Biochemist: The target is a UspA domain-containing protein from an unclassified Candidatus Bathyarchaeota, and the binder is a 63-residue minibinder.

Target sequence, possibly a single domain: MFEKILVPIDGSEYSLKALDCAIALAKKFASQVHVIHIVQAVAAVSYGTSFMTWSIYSGSSDITGPSVMINLRNHLQENGQRILATTEAKTREAGIKAVTTLLFGSPAEEIIYFAEKEAIDLIVIGDRGLGAVSRFFLGSVSNNVSRHAPCPVLIVKT

Starting design: MSKRYRLELRRKAAREGNRDEAELRASTDDGPLTFILRTPPEQFDEFVAAAVDVLIEQFEAMQ

The two are predicted to dock like this:
């Protein structure tokens, strides 16, 4: 029990508090911590050789075409890498073994799949994510994960 | 002195083909719920024995 702990991170205070709990467990049980960030999937619809993208919370309906997709994806990837770099510093300072991974896709699906693939035996996840006003999206990821994960799920509330 | 924690075990009925789950909720006399564990019931006692004191201590540090 507690050999491999998975912590999904989105940069919010809630996910970082979840990481703190995972670090405390890892110190006690000498666990390996997997920290993942999922760059939220952009719905792709093939129009010949082009992709259509969709933006959550951007308010933009004009994000189309391959070059716009590449720029947005690169920006989101760079931001995700910064989030993971912060967590790497935190886990190093705590003296625990940690692996960070950047993923692309639907958050709940990617979390569940990663947990299956890596034989995770505990998921530690925040109750909410980015944006205090996003009442529908943030709780649904933790709910979906807790219902479908192949292992126990610890939801850290604030 | 440590805070007193109230631990509540609730069984959740199966939802649309999901198996039954146990839900452990922890709270203090003064505050809102601090964490929720959702796990198959057979893993509940093992988790509590191994981890609850660590989690309570960490949550107090976050306050």
């Amino acid at each position: 029990m507690f050999e491999k702990i998975l912590v999904p991170i989105d940069g919010s205070e809630y996910s970082l508090k979840a990481l703190d709990c995972a670090i405390a467990l890892a110190k006690k049980f000498a666990s390996q911590v997997h920290v993942i960030h999922i760059v939220q999937a952009v719905a792709a619809v093939s129009y010949g050789t082009s992709f259509m993208t969709w933006s959550i919370y951007s308010g933009s309906s004009d994000i189309t075409g391959p070059s716009v997709m590449i720029n947005l994806r690169n920006h989101l990837q760079e931001n995700g890498q910064r989030i993971l770099a912060t967590t790497e510093a935190k886990t190093r300072e705590a003296g625990i073994k940690a692996v960070t991974t950047l993923l692309f896709g639907s958050p709940a699906e990617e979390i569940i799949y990663f947990a299956e693939k890596e034989a995770i035996d505990l998921i530690v996840i925040g109750d909410r994510g980015l944006g205090a006003v996003s009442r529908f999206f943030l709780g649904s990821v933790s709910n979906n994960v807790s219902r479908h994960a192949p292992c126990p799920v610890l939801i850290v509330k604030t | 002195m440590s805070k007193r924690y109230r631990l509540e075990l609730r069984r959740k009925a199966a939802r649309e083909g999901n198996r039954d789950e146990a839900e452990l909720r922890a709270s203090t006399d003064d505050g809102p719920l601090t964490f929720i564990l959702r796990t198959p019931p057979e893993q509940f006692d093992e988790f509590v024995a191994a981890a609850v004191d660590v989690l309570i201590e960490q949550f107090e540090a976050m306050q």

How does this design sit on the target?

Structural biologist: It has no position that the predictions can settle on. Every structure and binding outcome we discuss is computed rather than measured.

Biochemist: The first mutant has valine in place of Pro32, in the binder's third strand, and arginine in place of Glu46, in its helix. Neither old residue has assignable contacts. What happens?

Structural biologist: The pair is predicted to improve binding greatly, and this becomes the working design. Arg46 lies against target Met1, while Val32 grazes target Thr158. Removing proline may help the strand form, but the two effects cannot be separated.

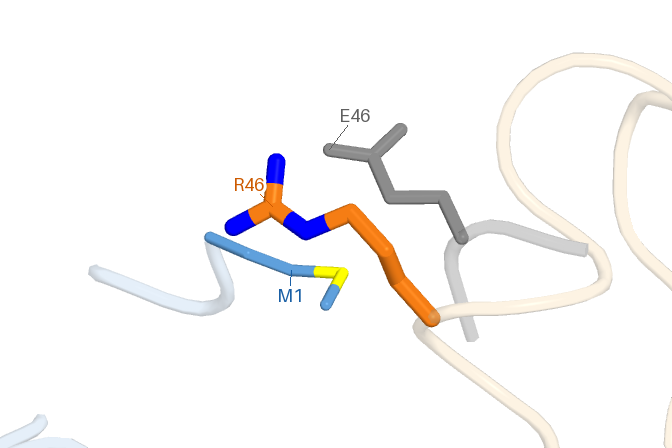
Arginine in place of Glu46 near target Met1, with the old side chain gray, the new one orange and the target residue blue. Each close-up shows one of several predicted models, with close polar atoms joined by dashes; the text follows the consensus of the predictions, so the two can differ.

Biochemist: In the helix, Phe47 touches target Phe2, Leu122 and Pro152, and Asp53 just reaches target Lys28. What about leucine at 47 and glutamate at 53?

Structural biologist: Predicted binding is improved, and both are kept. Leu47 retains the Phe2 and Leu122 contacts, while the longer Glu53 rests against Lys28 in a salt bridge. Binder Glu57 also pairs with that lysine, and Gln43 meets target Met1. Better charge pairing plausibly contributes.

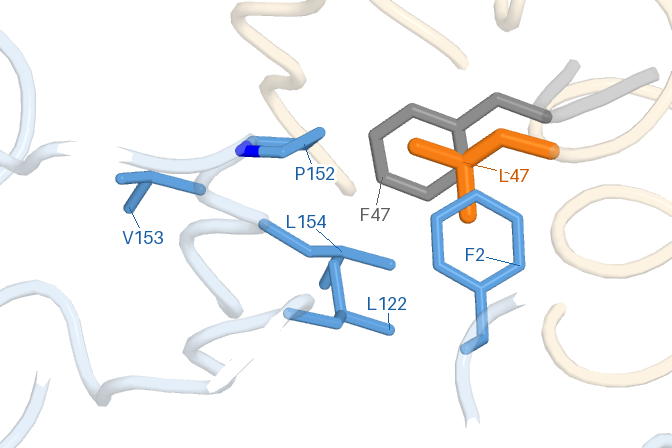
Leucine in place of Phe47, with target Phe2, Leu122, Pro152, Val153 and Leu154.

Biochemist: What about methionine in place of that Leu47, plus tyrosine in place of Ala50, which faces target Phe29?

Structural biologist: They are predicted to be very damaging and are dropped. Met47 trades target Leu122 for Pro152, and Tyr50 touches target Met1 and Phe29. Binder Gln43 and Glu53 lose their packing against Met1 and Lys28, so the bulky ring may displace the helix.

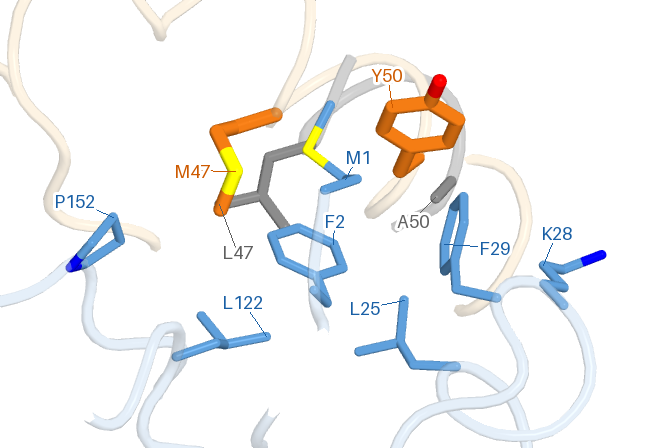
Methionine in place of Leu47 and tyrosine in place of Ala50, with target Met1, Phe2, Phe29, Leu122 and Pro152.

Biochemist: Loop residue Arg19 hydrogen-bonds to the backbone of target Ala149 and Cys151, strand residue Leu33 touches target Lys17, and Glu57 pairs with target Lys28. Suppose they become glutamate, tryptophan and aspartate, respectively?

Structural biologist: Predicted binding is sharply reduced, so the working design stands. The mutant has no reliable placement, leaving no contacts to show which substitution is responsible.

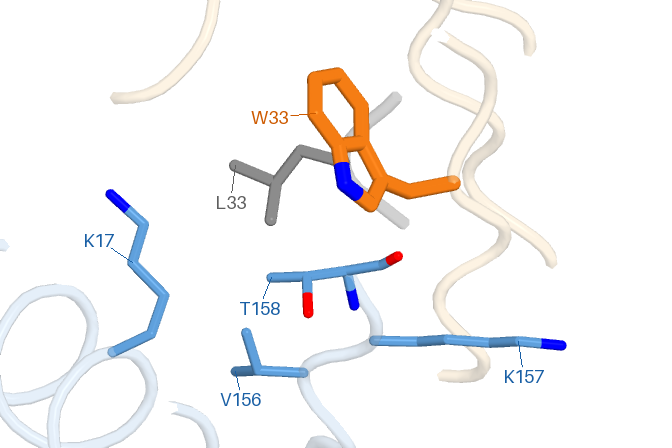
Tryptophan in place of Leu33, overlaid on the earlier design's pose, with target Lys17, Val156, Lys157 and Thr158.

Biochemist: And glutamate in place of Leu9, a first-strand residue with no consistent target contact?

Structural biologist: That is predicted to impair binding severely and is discarded. Glu9 makes no consistent contact either. Binder Ile36 gains packing against target Ile155, but binder Leu33, Gln43 and Glu53 each lose some. Leu9 may support the binder's own fold, where a charge would be disruptive.

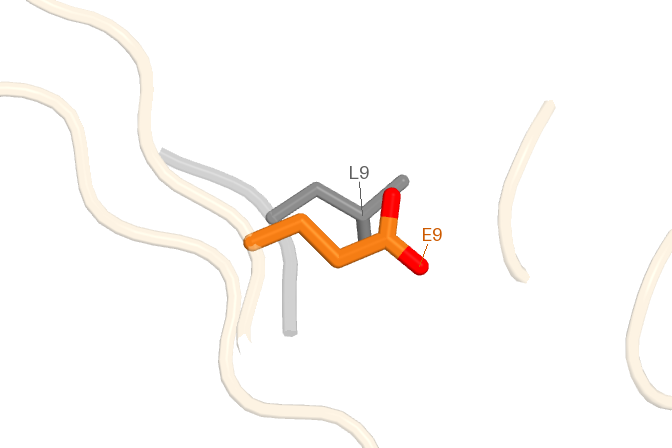
Glutamate in place of Leu9, with no target residue near enough to draw.

Biochemist: Leu37, in the third strand, lies against target Leu154. What does isoleucine do there?

Structural biologist: It is expected to enhance affinity and joins the working design. Ile37 touches the same leucine, so the contacts don't explain the gain. Side chains that branch next to the backbone generally favor strands, which may help here.

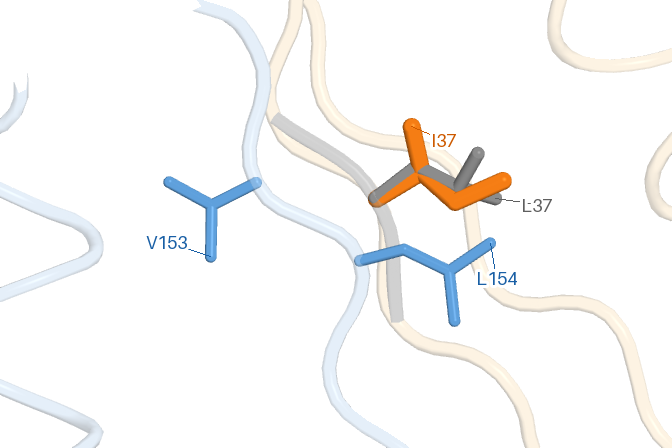
Isoleucine in place of Leu37, with target Val153 and Leu154.

Biochemist: Thr34 makes a backbone hydrogen bond with target Lys157, and Pro40, just past the strand, touches target Pro152. What about glutamate at 34 and arginine at 40?

Structural biologist: The predicted effect is strongly negative, and neither is kept. No dependable pose remains. Proline's rigidity may shape the connection from strand to helix, although the glutamate could also be responsible.

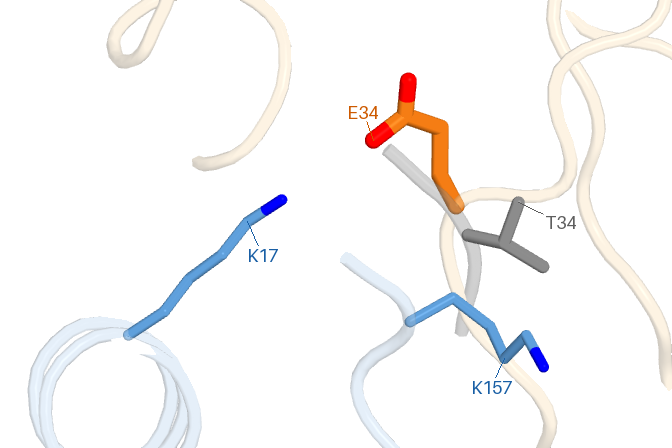
Glutamate in place of Thr34, with target Lys17 and Lys157.

Biochemist: Suppose phenylalanine returns in place of Leu47, against target Phe2 and Leu122?

Structural biologist: That is expected to reduce affinity, so leucine stays. The ring adds contacts with target Pro152 and Leu154, but binder Pro40 loses Pro152 and binder Gln43 loses Phe2. It seems to gain its own contacts by crowding its neighbors.

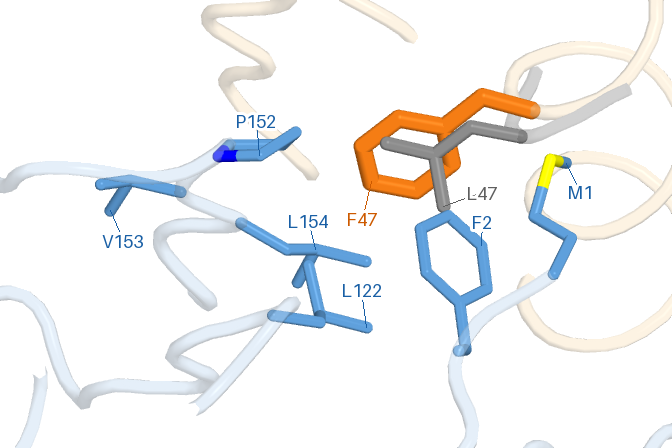
Phenylalanine in place of Leu47, with target Phe2, Leu122, Pro152 and Leu154.

Biochemist: Loop residue Glu16 has no regular partner. In the helix, Ala51 brushes target Leu25 and Leu154, and Val54 nestles among target Cys21, Ala24, Leu25 and Lys28. What about tryptophan at 16 and 54, with tyrosine at 51?

Structural biologist: Together they are predicted to be highly damaging and are left behind. The binder can no longer be placed reliably. The helix face probably lacks room for such large rings, though none is tested alone.

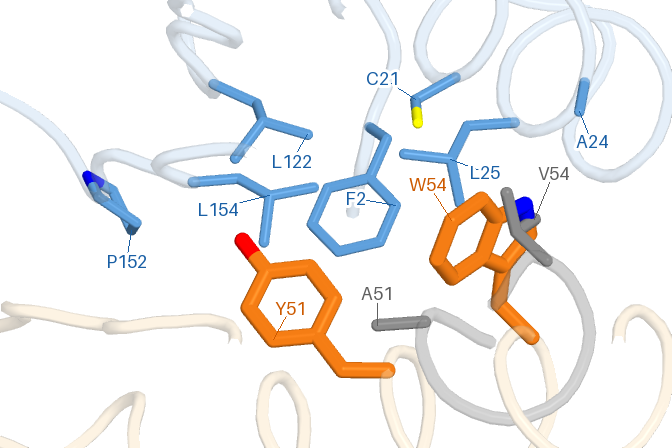
Tryptophan in place of Val54 and tyrosine in place of Ala51, with target Cys21, Ala24, Leu25 and Leu154.

Biochemist: Now take glutamine in place of Glu16, leucine in place of Arg19, and lysine in place of Arg38. That strand arginine touches target Ser146 and bonds to the backbone of Ser146 and Val153.

Structural biologist: Predicted binding is essentially unchanged, and the working design stays. Lys38 still bonds to Ser146 and keeps the backbone pairing with Val153. Leu19 loses arginine's bonds to the target loop, suggesting they are dispensable.

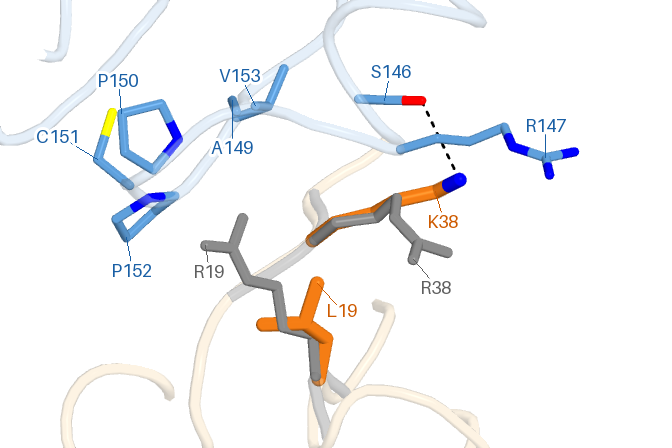
Lysine in place of Arg38 and leucine in place of Arg19, with target Ser146, Ala149, Cys151 and Val153.

Biochemist: Strand residue Phe35 contacts target Cys21, Leu154 and Val156, while Glu57 currently just grazes target Ala24. What about methionine in place of both Glu16 and Phe35, and lysine in place of Glu57?

Structural biologist: Predicted binding is greatly reduced, so none is adopted. Met35 loses Val156, and neither Met16 nor Lys57 holds a contact. Binder Thr34 and Ala50 gain packing, but Arg38 loses its bond to target Ser146 and Val54 leaves target Lys28. Losing the ring and placing a positive charge near Lys28 are both plausible causes.

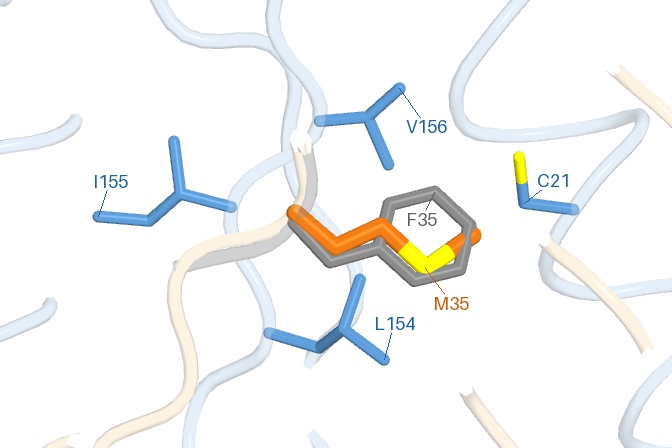
Methionine in place of Phe35, with target Cys21, Leu154, Ile155 and Val156.

Biochemist: And proline alone in place of Glu16, that loop residue without a partner?

Structural biologist: It is predicted to be tolerated, without a gain worth keeping. Pro16 also stays off the target, so this position appears to matter little.

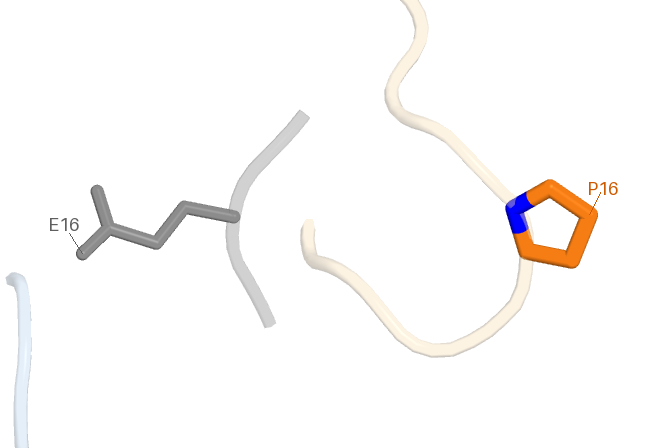
Proline in place of Glu16, with the old binder overlaid on the new pose and no target residue nearby.

Biochemist: Helix residue Gln58 hydrogen-bonds to target Lys17 and touches target Asp20 and Cys21. What about glutamate there, with methionine in place of Arg19 and aspartate in place of Glu53, the partner of target Lys28?

Structural biologist: The predicted effect is about neutral, so the working design remains. Asp53 keeps the salt bridge, and Met19 lets go of the target loop. Glu58 gains a salt bridge with Lys17 but sits near the negative Asp20, so attraction and repulsion may cancel.

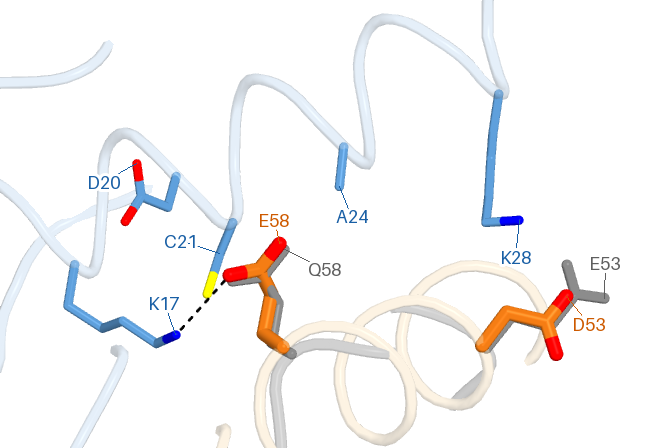
Glutamate in place of Gln58 and aspartate in place of Glu53, with target Lys17, Asp20, Cys21 and Lys28.

Biochemist: Consider isoleucine in place of Glu23 in the second strand, asparagine in place of Gly31 in a loop, and tyrosine in place of Phe44 in the helix. None of the old residues consistently touches the target.

Structural biologist: The combination is predicted to be advantageous and becomes the working design. The new residues also lack steady contacts. Binder Arg46 gains target Phe29, Arg38 shifts its bond from the backbone of target Ser146 to the side chain, and Arg19 stops packing against target Cys151. These shifts don't clearly explain the gain, which may arise within the binder's fold.

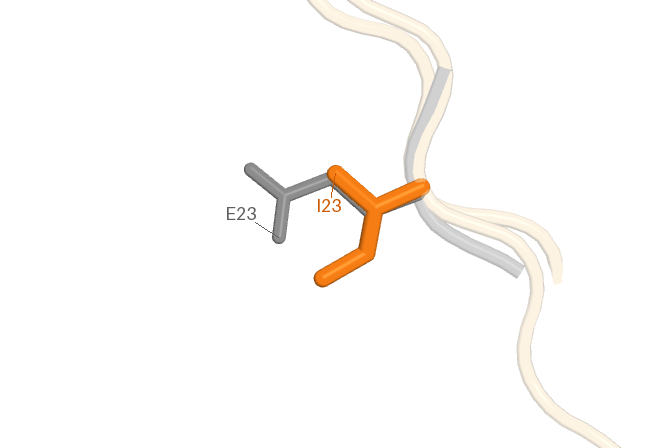
Isoleucine in place of Glu23, with no target residue close enough to show.

Biochemist: Arg46 now touches target Met1 and Phe29, and Val32 skims target Lys157 and Thr158. What about aspartate at 46 and alanine at 32, with methionine in place of the loop-binding Arg19?

Structural biologist: Predicted binding is about unchanged, and they are not retained. Asp46 keeps only Met1, Ala32 skims the same residues, and Met19 loses its loop bonds, while Arg38 regains the backbone of target Ser146. Position 46 apparently needs no positive charge.

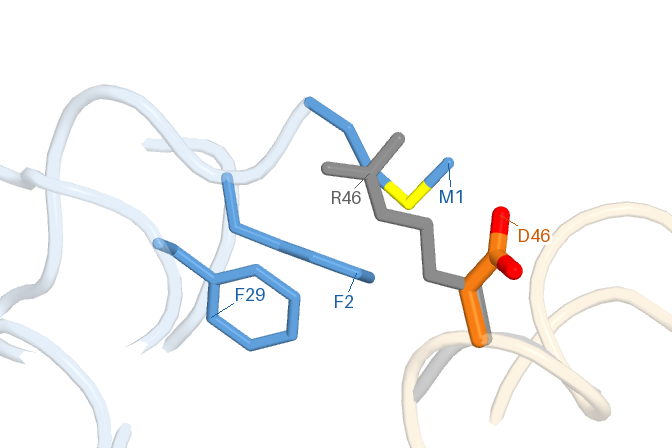
Aspartate in place of Arg46, with target Met1, Phe2 and Phe29.

Biochemist: At two of those same sites, how do glutamine in place of Val32 and methionine in place of Arg46 fare?

Structural biologist: They are predicted to be tolerated, leaving the working design as it is. Gln32 makes the same glancing contacts, and Met46 adds target Phe2 to Met1 and Phe29. Extra nonpolar contact here seems to offer little.

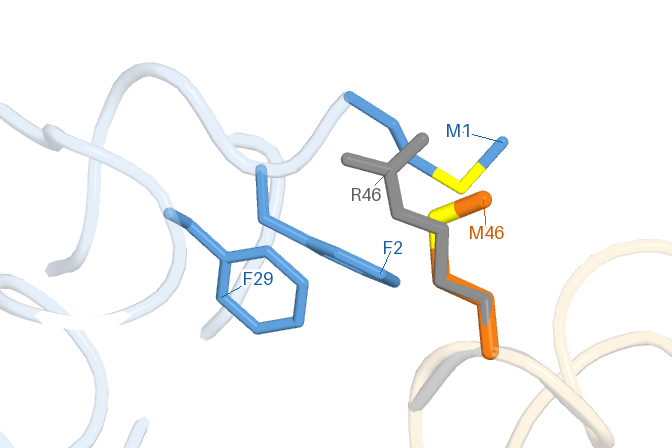
Methionine in place of Arg46, with target Met1, Phe2 and Phe29.

Biochemist: What about alanine in place of Arg15 and glutamate in place of Asp30, both in loops without lasting target contacts?

Structural biologist: The predicted effect is roughly neutral, and neither is carried forward. Both new residues stay off the interface, which is probably why.

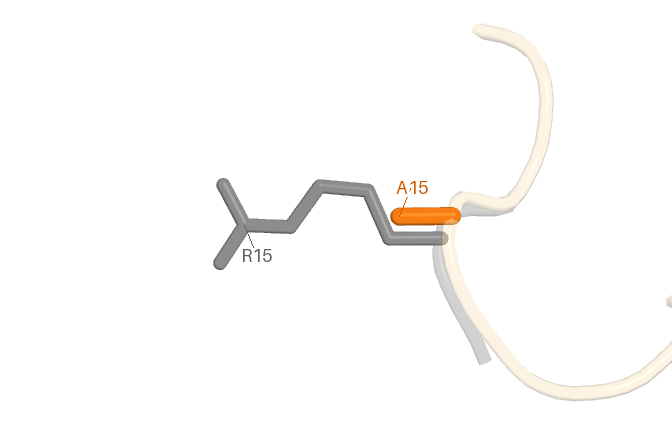
Alanine in place of Arg15, with no target residue in range.

Biochemist: Thr34 and Ile36 pair through their backbones with target Lys157 and Ile155, respectively. What about aspartate at 34 and phenylalanine at 36?

Structural biologist: Predicted binding is effectively unchanged, so the working design holds. Both bonds persist, Phe36 leans on Ile155 and Lys157, and Arg38 switches back to the backbone of target Ser146. Backbone pairing seems to matter more here than these side chains.

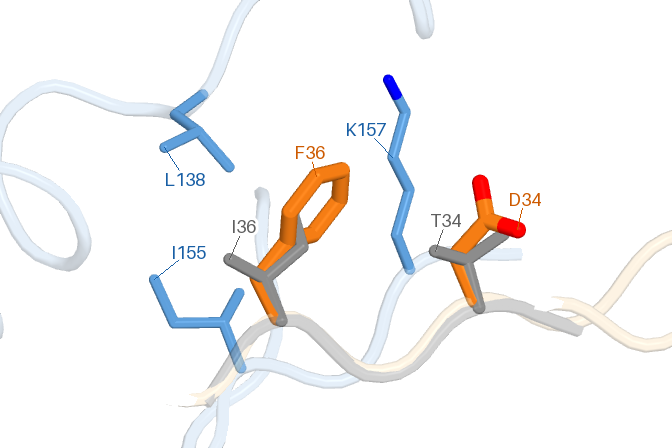
Phenylalanine in place of Ile36 and aspartate in place of Thr34, with target Leu138, Ile155 and Lys157.

Biochemist: Which design comes out best overall?

Structural biologist: The one carrying Ile23, Asn31, Val32, Ile37, Tyr44, Arg46, Leu47 and Glu53. Its predicted binding is greatly improved over the start, with a confidently modelled interface.

Final design: MSKRYRLELRRKAAREGNRDEAILRASTDDNVLTFIIRTPPEQYDRLVAAAVEVLIEQFEAMQ

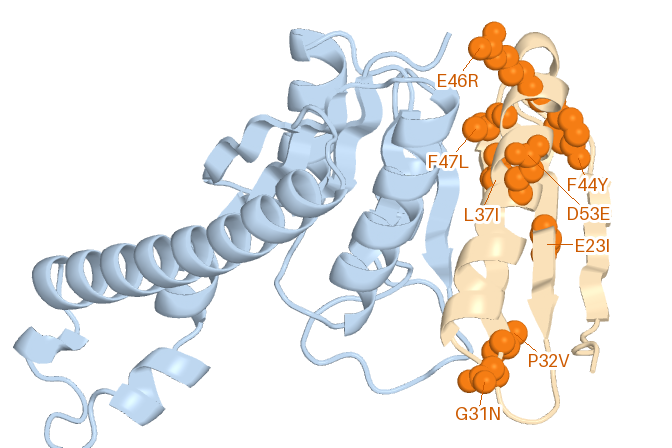
The whole final complex, with the target pale blue, the binder pale orange and side chains that differ from the start as orange spheres.

Biochemist: So what does this target want from a binder?

Structural biologist: The predictions favor a strand and a helix working together. Binder positions 34, 36 and 38 pair by backbone with target Lys157, Ile155 and Val153. Between them, nonpolar side chains cover target Leu154: isoleucine rather than leucine at 37, and probably an aromatic ring at 35.

Along the helix, they favor leucine over phenylalanine at 47, against target Phe2 and Leu122, an acidic residue at 53 for target Lys28, and a hydrogen-bonding residue at 58 for target Lys17. Compact side chains appear to suit 50, 51 and 54, while 16, 19, 32 and 46 accept some variety.

They argue against glutamate at binder position 9, even though it lies off the interface. Less certainly, because these substitutions come in groups, they also disfavor large rings at 50, 51 and 54, lysine at 57, and the loss of Pro40.